The binder covered a largely helical surface of an Actinomycetes PIN domain-containing protein, where exposed leucines and a tryptophan lay among arginines, with short loops alongside.

Target sequence: MNRPVVYDTGTLIAAGRAQRTVWHRHRGYLLAGTVPRVPAAAVVEAWRVRVAKSRLSLLLRGCQVVPLDHAMAREVGELLERAGTADPVDAAVVVLAARLRAVVPTSNEDGLRRLLVRLGPAGATVTVVPA

Starting minibinder, 87 residues: PSRPERLYLATLAERKRIMAADAGVAAELDAEPDRAPGEGAVPAEDRPTPEEMDRLVEQMAIIFMAPDHLPPEERQEYFRRALAPFQ

Co-folded model of the target and the binder:
């Protein structure tokens, strides 16, 4: 029914900083019955940044945090090898999004698109939209 | 008040209390547009007022208090009733 949604680190940080557009989008997903997925690695990155942790916790209560299991860790490692210098957390976002054929709202469209190219045909199933 | 309404009010108060515990950090982040480049400053047009943020917290509490396992149509009716004051 609804397209799966994956959040990246930038979205989590922006939520902790009360960015209006992020919160309106998040509310819209929840009202539509969509539960955004978040790679656990993105939570690690956002949690260590200077943000209001209560806001981040509020956002994450409406998400499903996806652990990094062994199979996914190997897929992420293979993507990073093909991509050369790339952010491991962005690679986790891309792998998860490809598994789900998801929409990824992001402020880093170019970075995620470069990784999606390296993922091959599975990357074409992911839609990247502006945050 | 009905049981769902009593649960909503208790949950809202608890969520506001949790949000208030972090309020100092939140206020600092909202007030600091002059950050080093790349530190994720939020443009002024994209910053809610404290009142907007409080109303957002209320709306989130309502959404999270939707009774578990409601059929889709009953869930939408709950949202319609509970979020009407925010329209």
């Amino acid at each position: 029914m609804n397209r799966p949604v994956v959040y990246d680190t930038g979205t989590l940080i922006a939520a902790g900083r009360a960015q209006r557009t992020v919160w309106h989008r998040h509310r819209g997903y929840l009202l539509a019955g969509t539960v955004p997925r978040v790679p656990a690695a993105a939570v690690v990155e956002a949690w260590r940044v200077r943000v209001a942790k209560s806001r981040l916790s509020l956002l994450l209560r409406g998400c499903q945090v996806v652990p990094l299991d062994h199979a996914m860790a190997r897929e992420v490692g293979e993507l990073l090898e093909r991509a050369g210098t790339a952010d491991p957390v962005d690679a986790a976002v891309v792998v998860l999004a490809a598994r789900l054929r998801a929409v990824v709202p992001t402020s880093n469209e170019d970075g995620l698109r470069r990784l999606l190219v390296r993922l091959g045909p599975a990357g074409a199933t992911v839609t990247v939209v502006p945050a | 008040p009905s049981r769902p309404e009593r649960l909503y009010l208790a949950t809202l108060a608890e969520r506001k209390r949790i949000m208030a515990a972090d309020a100092g950090v939140a206020a600092e982040l909202d007030a600091e547009p002059d950050r080093a480049p790349g530190e994720g400053a939020v443009p002024a047009e994209d910053r809610p007022t404290p009142e907007e943020m409080d109303r957002l917290v209320e709306q989130m509490a309502i959404i999270f208090m939707a009774p578990d396992h409601l059929p889709p149509e009953e869930r939408q009716e709950y949202f319609r009733r509970a979020l009407a004051p925010f329209q």

The binder's first two helices and the loop between them faced the target's stretch from R50 to R61. A long binder loop then ran past target residues R17 to T21, and the third and fourth helices covered the target's W23, R27, L30 and L31. All structures and outcomes here were computed rather than measured, and real binding may differ. Each variant made one substitution in the working design, meaning the best one so far, and was compared with it.

Should D30M be adopted, the prediction ran, the target would be held more weakly. In the binder's second helix, D30 had formed a salt bridge with target R55. Methionine has no charge to offer an arginine, which may explain the loss, but the variant could not be placed reliably enough to read its contacts. The aspartate stayed.

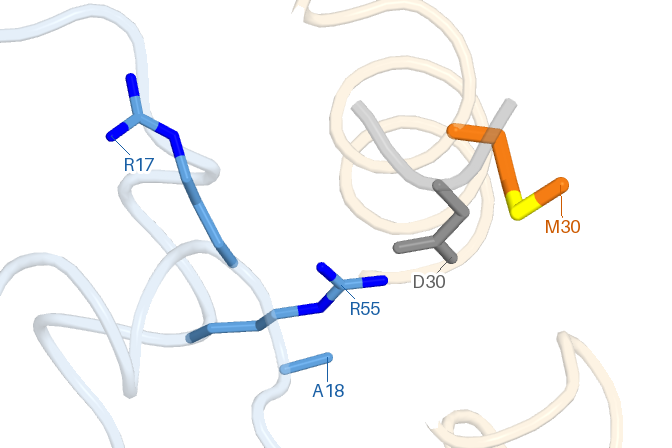
D30M laid onto the earlier design's pose, with the old side chain gray, the new one orange, and target R17, A18 and R55 blue. Only one of the repeated predictions is pictured each time, with dashes for its possible hydrogen bonds; the text counts only contacts that most of the models share.

As for P67L, it was predicted to bind more tightly, and it entered the working design. Neither proline nor leucine kept a consistent contact with the target from this site in the third helix. Elsewhere, binder E14 and D22 gained salt bridges to target R61 and R55 respectively, and binder I18 met target L58, while binder M60 left target R27. Proline constrains a helical backbone, so replacing it may have let the binder settle differently.

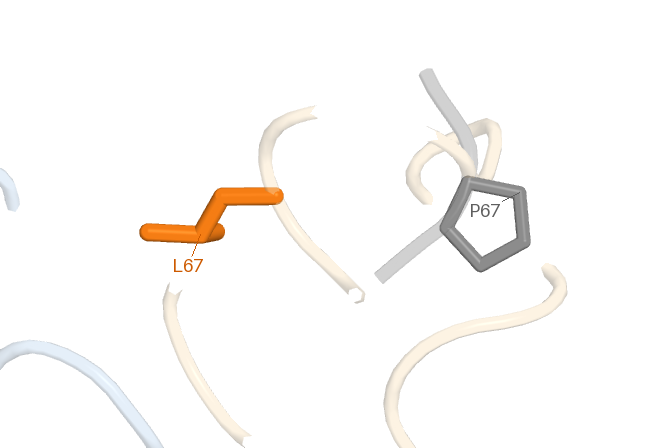
P67L, with the old binder laid onto the new pose and no target residue near enough to draw.

The model said D46S weakened the interface. From the binder's long loop, D46 had lain against target Q19, R20 and T21, making both side-chain and backbone hydrogen bonds. Serine held none of these steadily, perhaps because a shorter, neutral side chain could not anchor the loop there. It was not kept.

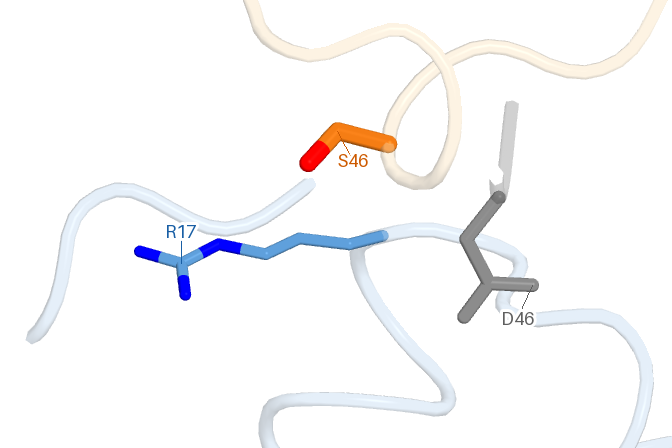
D46S near target R17, with the old binder laid onto the new pose.

Taken on its own, E39Q appeared neutral for predicted binding. The loop glutamate had made a backbone hydrogen bond to target R17, whereas glutamine rested against target V49. The negative charge seemed dispensable, but with nothing gained, the working design was unchanged.

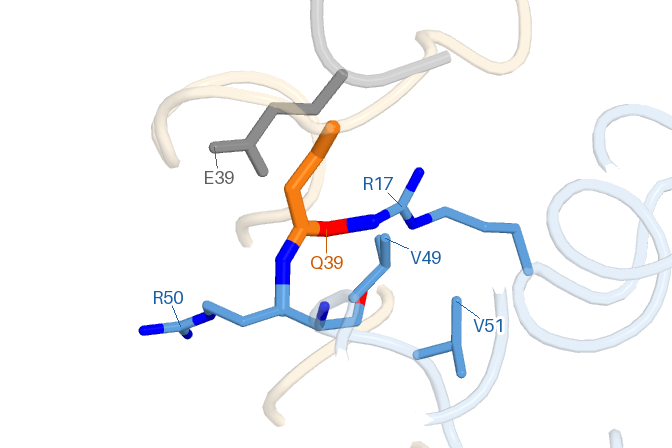
E39Q with target R17, V49, R50 and V51.

Were V42I adopted, the target was expected to be held about equally tightly. Valine and isoleucine both sat against target R17 and Q19 from the long loop. The extra carbon found no new partner, and valine remained.

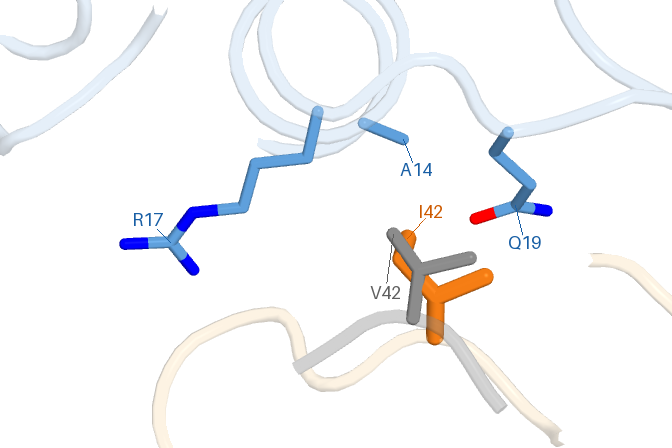
V42I beside target A14, R17 and Q19.

With P48L, the binder was computed to grip the target more tightly. Near the end of the long loop, proline had simply leaned on target A18. Leucine made a backbone-to-backbone hydrogen bond with that alanine and reached target R20 and W23. Unlike proline, leucine has an amide hydrogen to donate, and this, with its longer nonpolar reach, probably outweighed the contacts that binder D46 lost at target Q19 and R20. The substitution was carried forward.

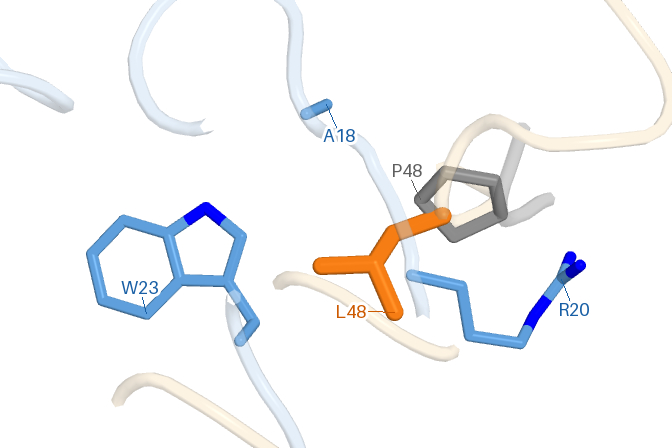
P48L with target A18, R20 and W23.

According to the model, R15F strengthened the interface by a large margin, and it joined the working design. This first-helix arginine had no stable partner, and in the starting structure it had stood near the like charge of target R61. Phenylalanine packed against target L58 and R61. Nearby, binder I18 gained contact with target S54, binder M19 with target L58, and binder D22 with the backbone of target K53. Relief of charge repulsion and new packing were both plausible contributors.

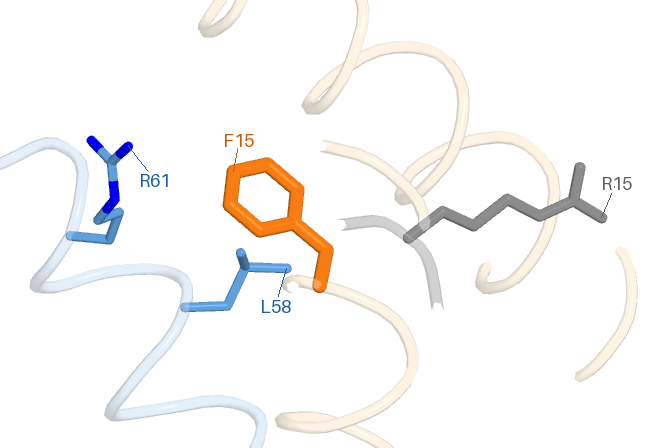
R15F facing target L58 and R61.

By itself, E39Y seemed to make little difference to computed binding. The glutamate now only grazed target T9, I13 and R17, while tyrosine lay across target T9, G10 and I13 and hydrogen-bonded to the glycine's backbone. The contacts did not explain why this fuller engagement brought no benefit, and it was left out.

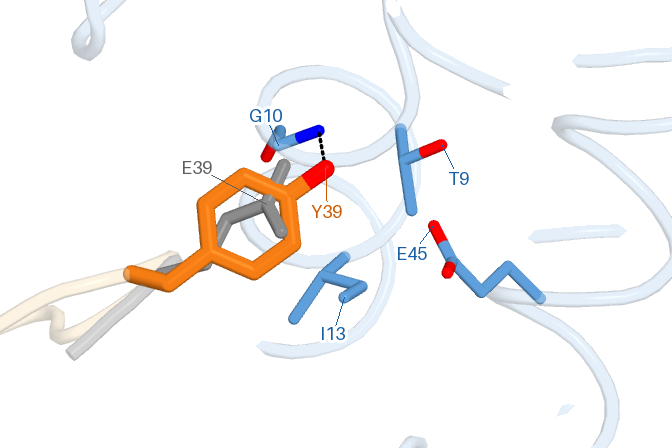
E39Y with the target's T9, G10, I13 and E45.

If F15L were adopted, the predicted hold on the target would be much the same. Leucine kept the contact with target L58 but gave up target R61. This suggested that an aromatic ring was not essential, although phenylalanine stayed in the working design.

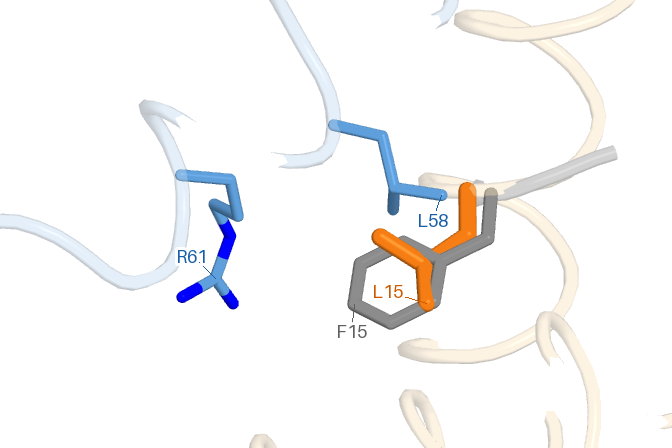
F15L beside target L58 and R61.

In the case of F79Y, modelled binding was about that of the working design. Either ring, projecting from the fourth helix, covered target L31. The added hydroxyl found no hydrogen bond on the target, and the substitution was not retained.

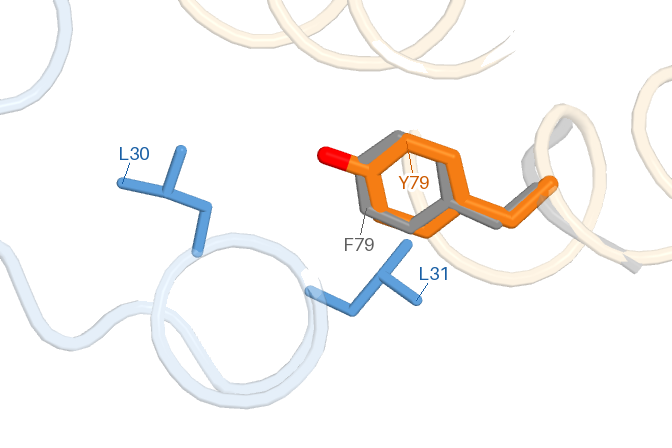
F79Y with target L30 and L31.

The model indicated that M60Y left the interface about as strong as before. In the third helix, methionine had touched target L30. Tyrosine spread over target W23, H26, R27 and L30, with hydrogen bonds to the backbone of W23 and R27. However, binder L56 shifted from target W23 to H24, and binder M19 lost target L58, so gains and losses may have cancelled. Methionine was kept.

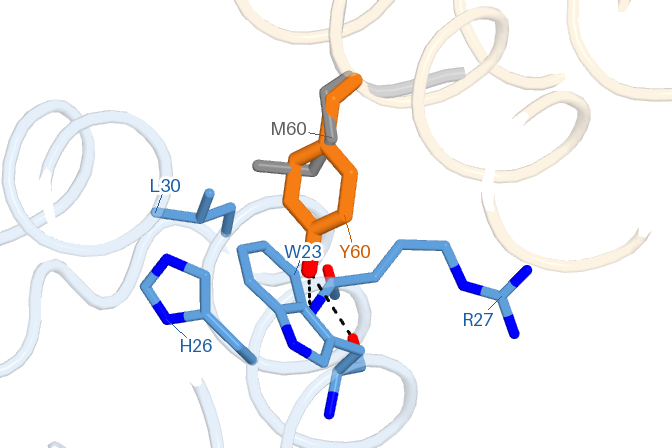
M60Y among target W23, H26, R27 and L30.

Considered alone, L29E appeared to disfavor binding in the prediction. This second-helix leucine had nestled against the target loop of R50, V51 and A52. Glutamate instead formed a salt bridge with target R17, and binder R47 also came close to that arginine, bringing like charges together. The new ion pair apparently could not replace the lost packing, and leucine stayed.

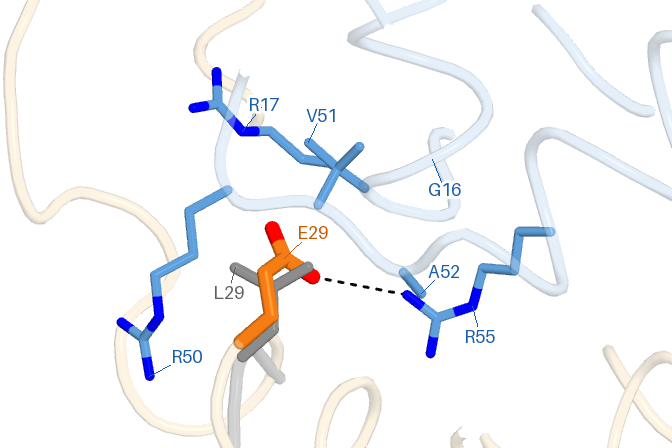
L29E with target G16, R17, R50, V51, A52 and R55.

Should E52D be taken up, the target was expected to be held about as firmly. The third-helix glutamate had formed a salt bridge with target R20, whereas the shorter aspartate made no lasting contact. That bridge therefore seemed to contribute little, as is common for ion pairs open to water. The working design kept glutamate.

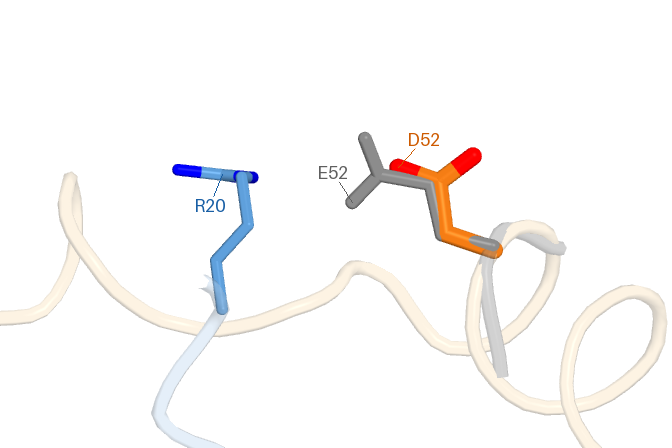
E52D near target R20.

As for I18V, its predicted binding roughly matched that of the working design. Valine preserved isoleucine's contact from the first helix to target S54, so the smaller branched side chain seemed sufficient. It was not carried forward.

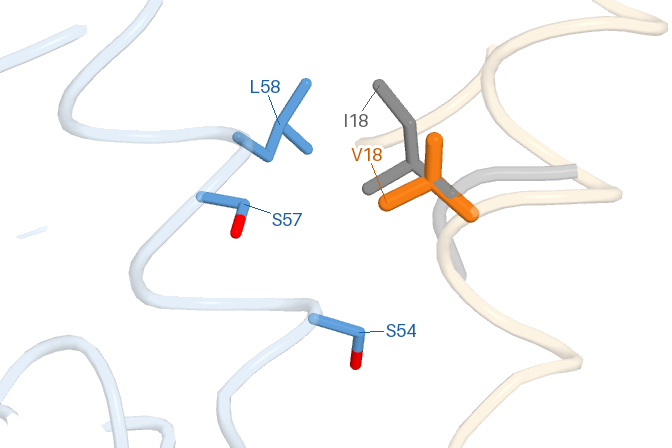
I18V with target S54, S57 and L58.

In the model, M60V left the strength of the interface essentially intact. Valine only brushed target L30, where methionine had packed, and binder L56 picked up target R27. With both tyrosine and valine tolerated, binder position 60 looked insensitive to size, and methionine again remained.

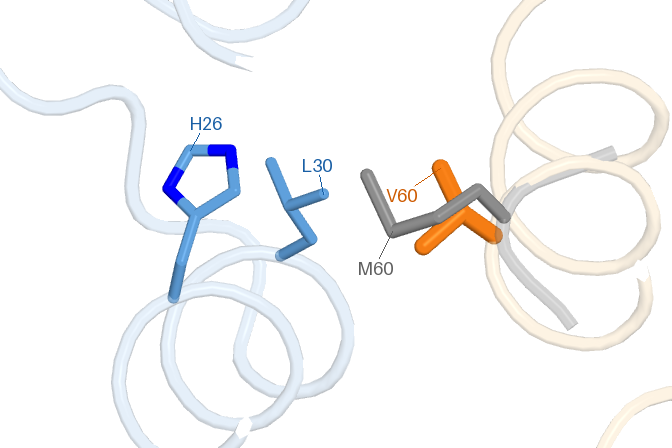
M60V beside target H26 and L30.

On its own, L29A appeared to reduce predicted binding, and it was set aside. Alanine scarcely reached target R50 and lost leucine's contacts with target V51 and A52. Because alanine introduced no charge, the simplest reading of both substitutions at this position was that the target loop needed a substantial nonpolar side chain against it.

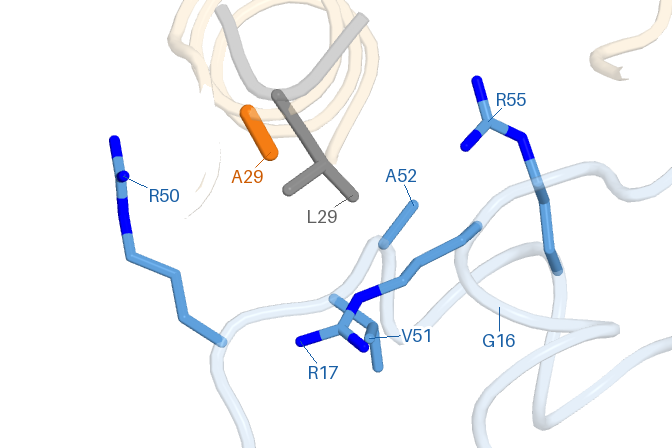
L29A with target G16, R17, R50, V51, A52 and R55.

Were F15N adopted, the computed hold on the target would be about equal. Asparagine still touched target L58, and it hydrogen-bonded to target R61. Phenylalanine was retained, but aromatic, aliphatic and polar residues had now performed alike here. The large gain from R15F thus probably came from replacing a positive charge with a neutral group able to sit on target L58.

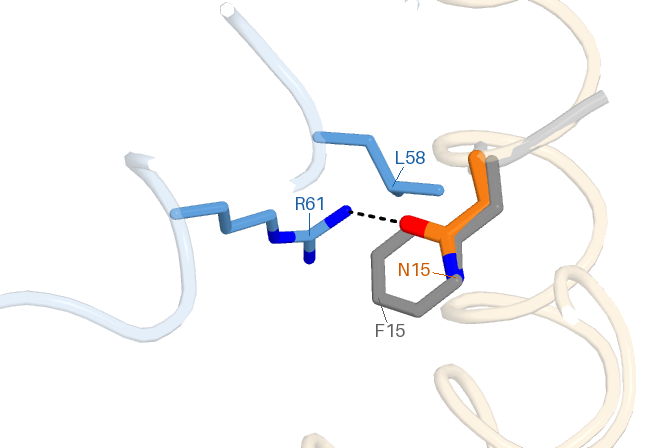
F15N facing target L58 and R61.

With D22Y, the binder was predicted to hold the target more loosely. In the loop after the binder's first helix, D22 had fitted against target A52 and S54, hydrogen-bonding to the backbone of target K53 and S54 and to the serine side chain. Aspartate is well suited to capping the start of a helix in this way. Tyrosine merely leaned on target K53, so loss of those hydrogen bonds was the likely cause. Aspartate stayed.

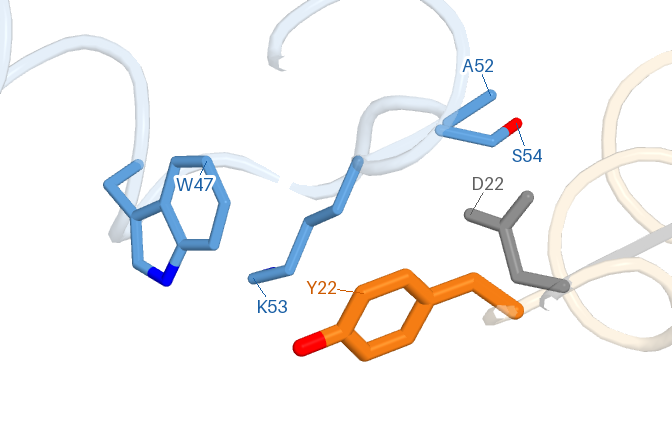
D22Y with target W47, A52, K53 and S54.

The model said Q76M left the interface about as strong. Glutamine in the fourth helix had hydrogen-bonded to the backbone of target L31, and methionine found no regular partner. That bond appeared expendable, though the substitution offered no advantage and was not kept.

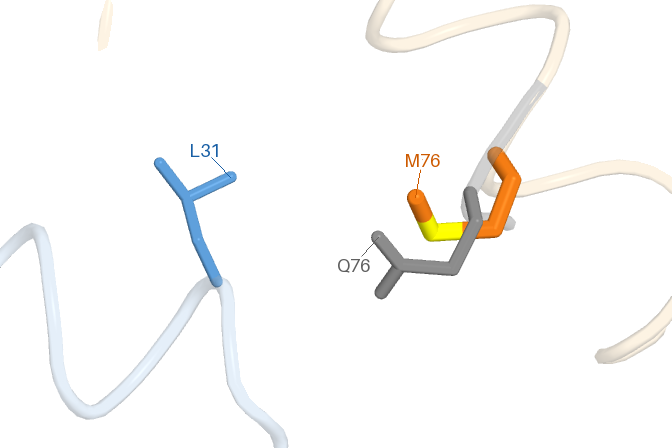
Q76M near target L31.

The best design overall carried R15F, P48L and P67L. It was predicted to bind far better than the start, and its interface was modelled with confidence.

Final sequence: PSRPERLYLATLAEFKRIMAADAGVAAELDAEPDRAPGEGAVPAEDRLTPEEMDRLVEQMAIIFMALDHLPPEERQEYFRRALAPFQ

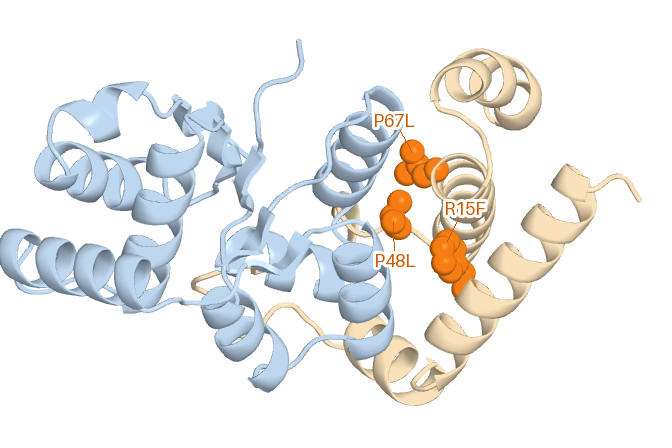
The whole final complex, with the target pale blue, the binder pale orange, and side chains that differ from the start as orange spheres.

The predictions favored a binder that engaged the target's R50 to R61 stretch closely. They preferred an uncharged residue at binder position 15, beside target L58 and R61, where phenylalanine, leucine and asparagine all served. They also favored aspartate at binder position 22 for the backbone of target K53 and S54, leucine at position 29 against the target's R50 to A52 loop, and aspartate at position 30 opposite target R55. In the binder's long loop, D46 and L48 were preferred for holding the target backbone at R20 and A18, with the leucine also reaching target W23. Leucine was favored over proline at binder position 67, apparently for an indirect reason.

The binder's third and fourth helices covered the target's W23, L30 and L31 with mostly nonpolar side chains, but the substitutions tried at binder positions 52, 60, 76 and 79 mattered little, as did those at 18, 39 and 42. The things to avoid, on these predictions, were arginine at binder position 15, a bulky ring at 22, a small or acidic residue at 29, and loss of the aspartate at 30 or 46.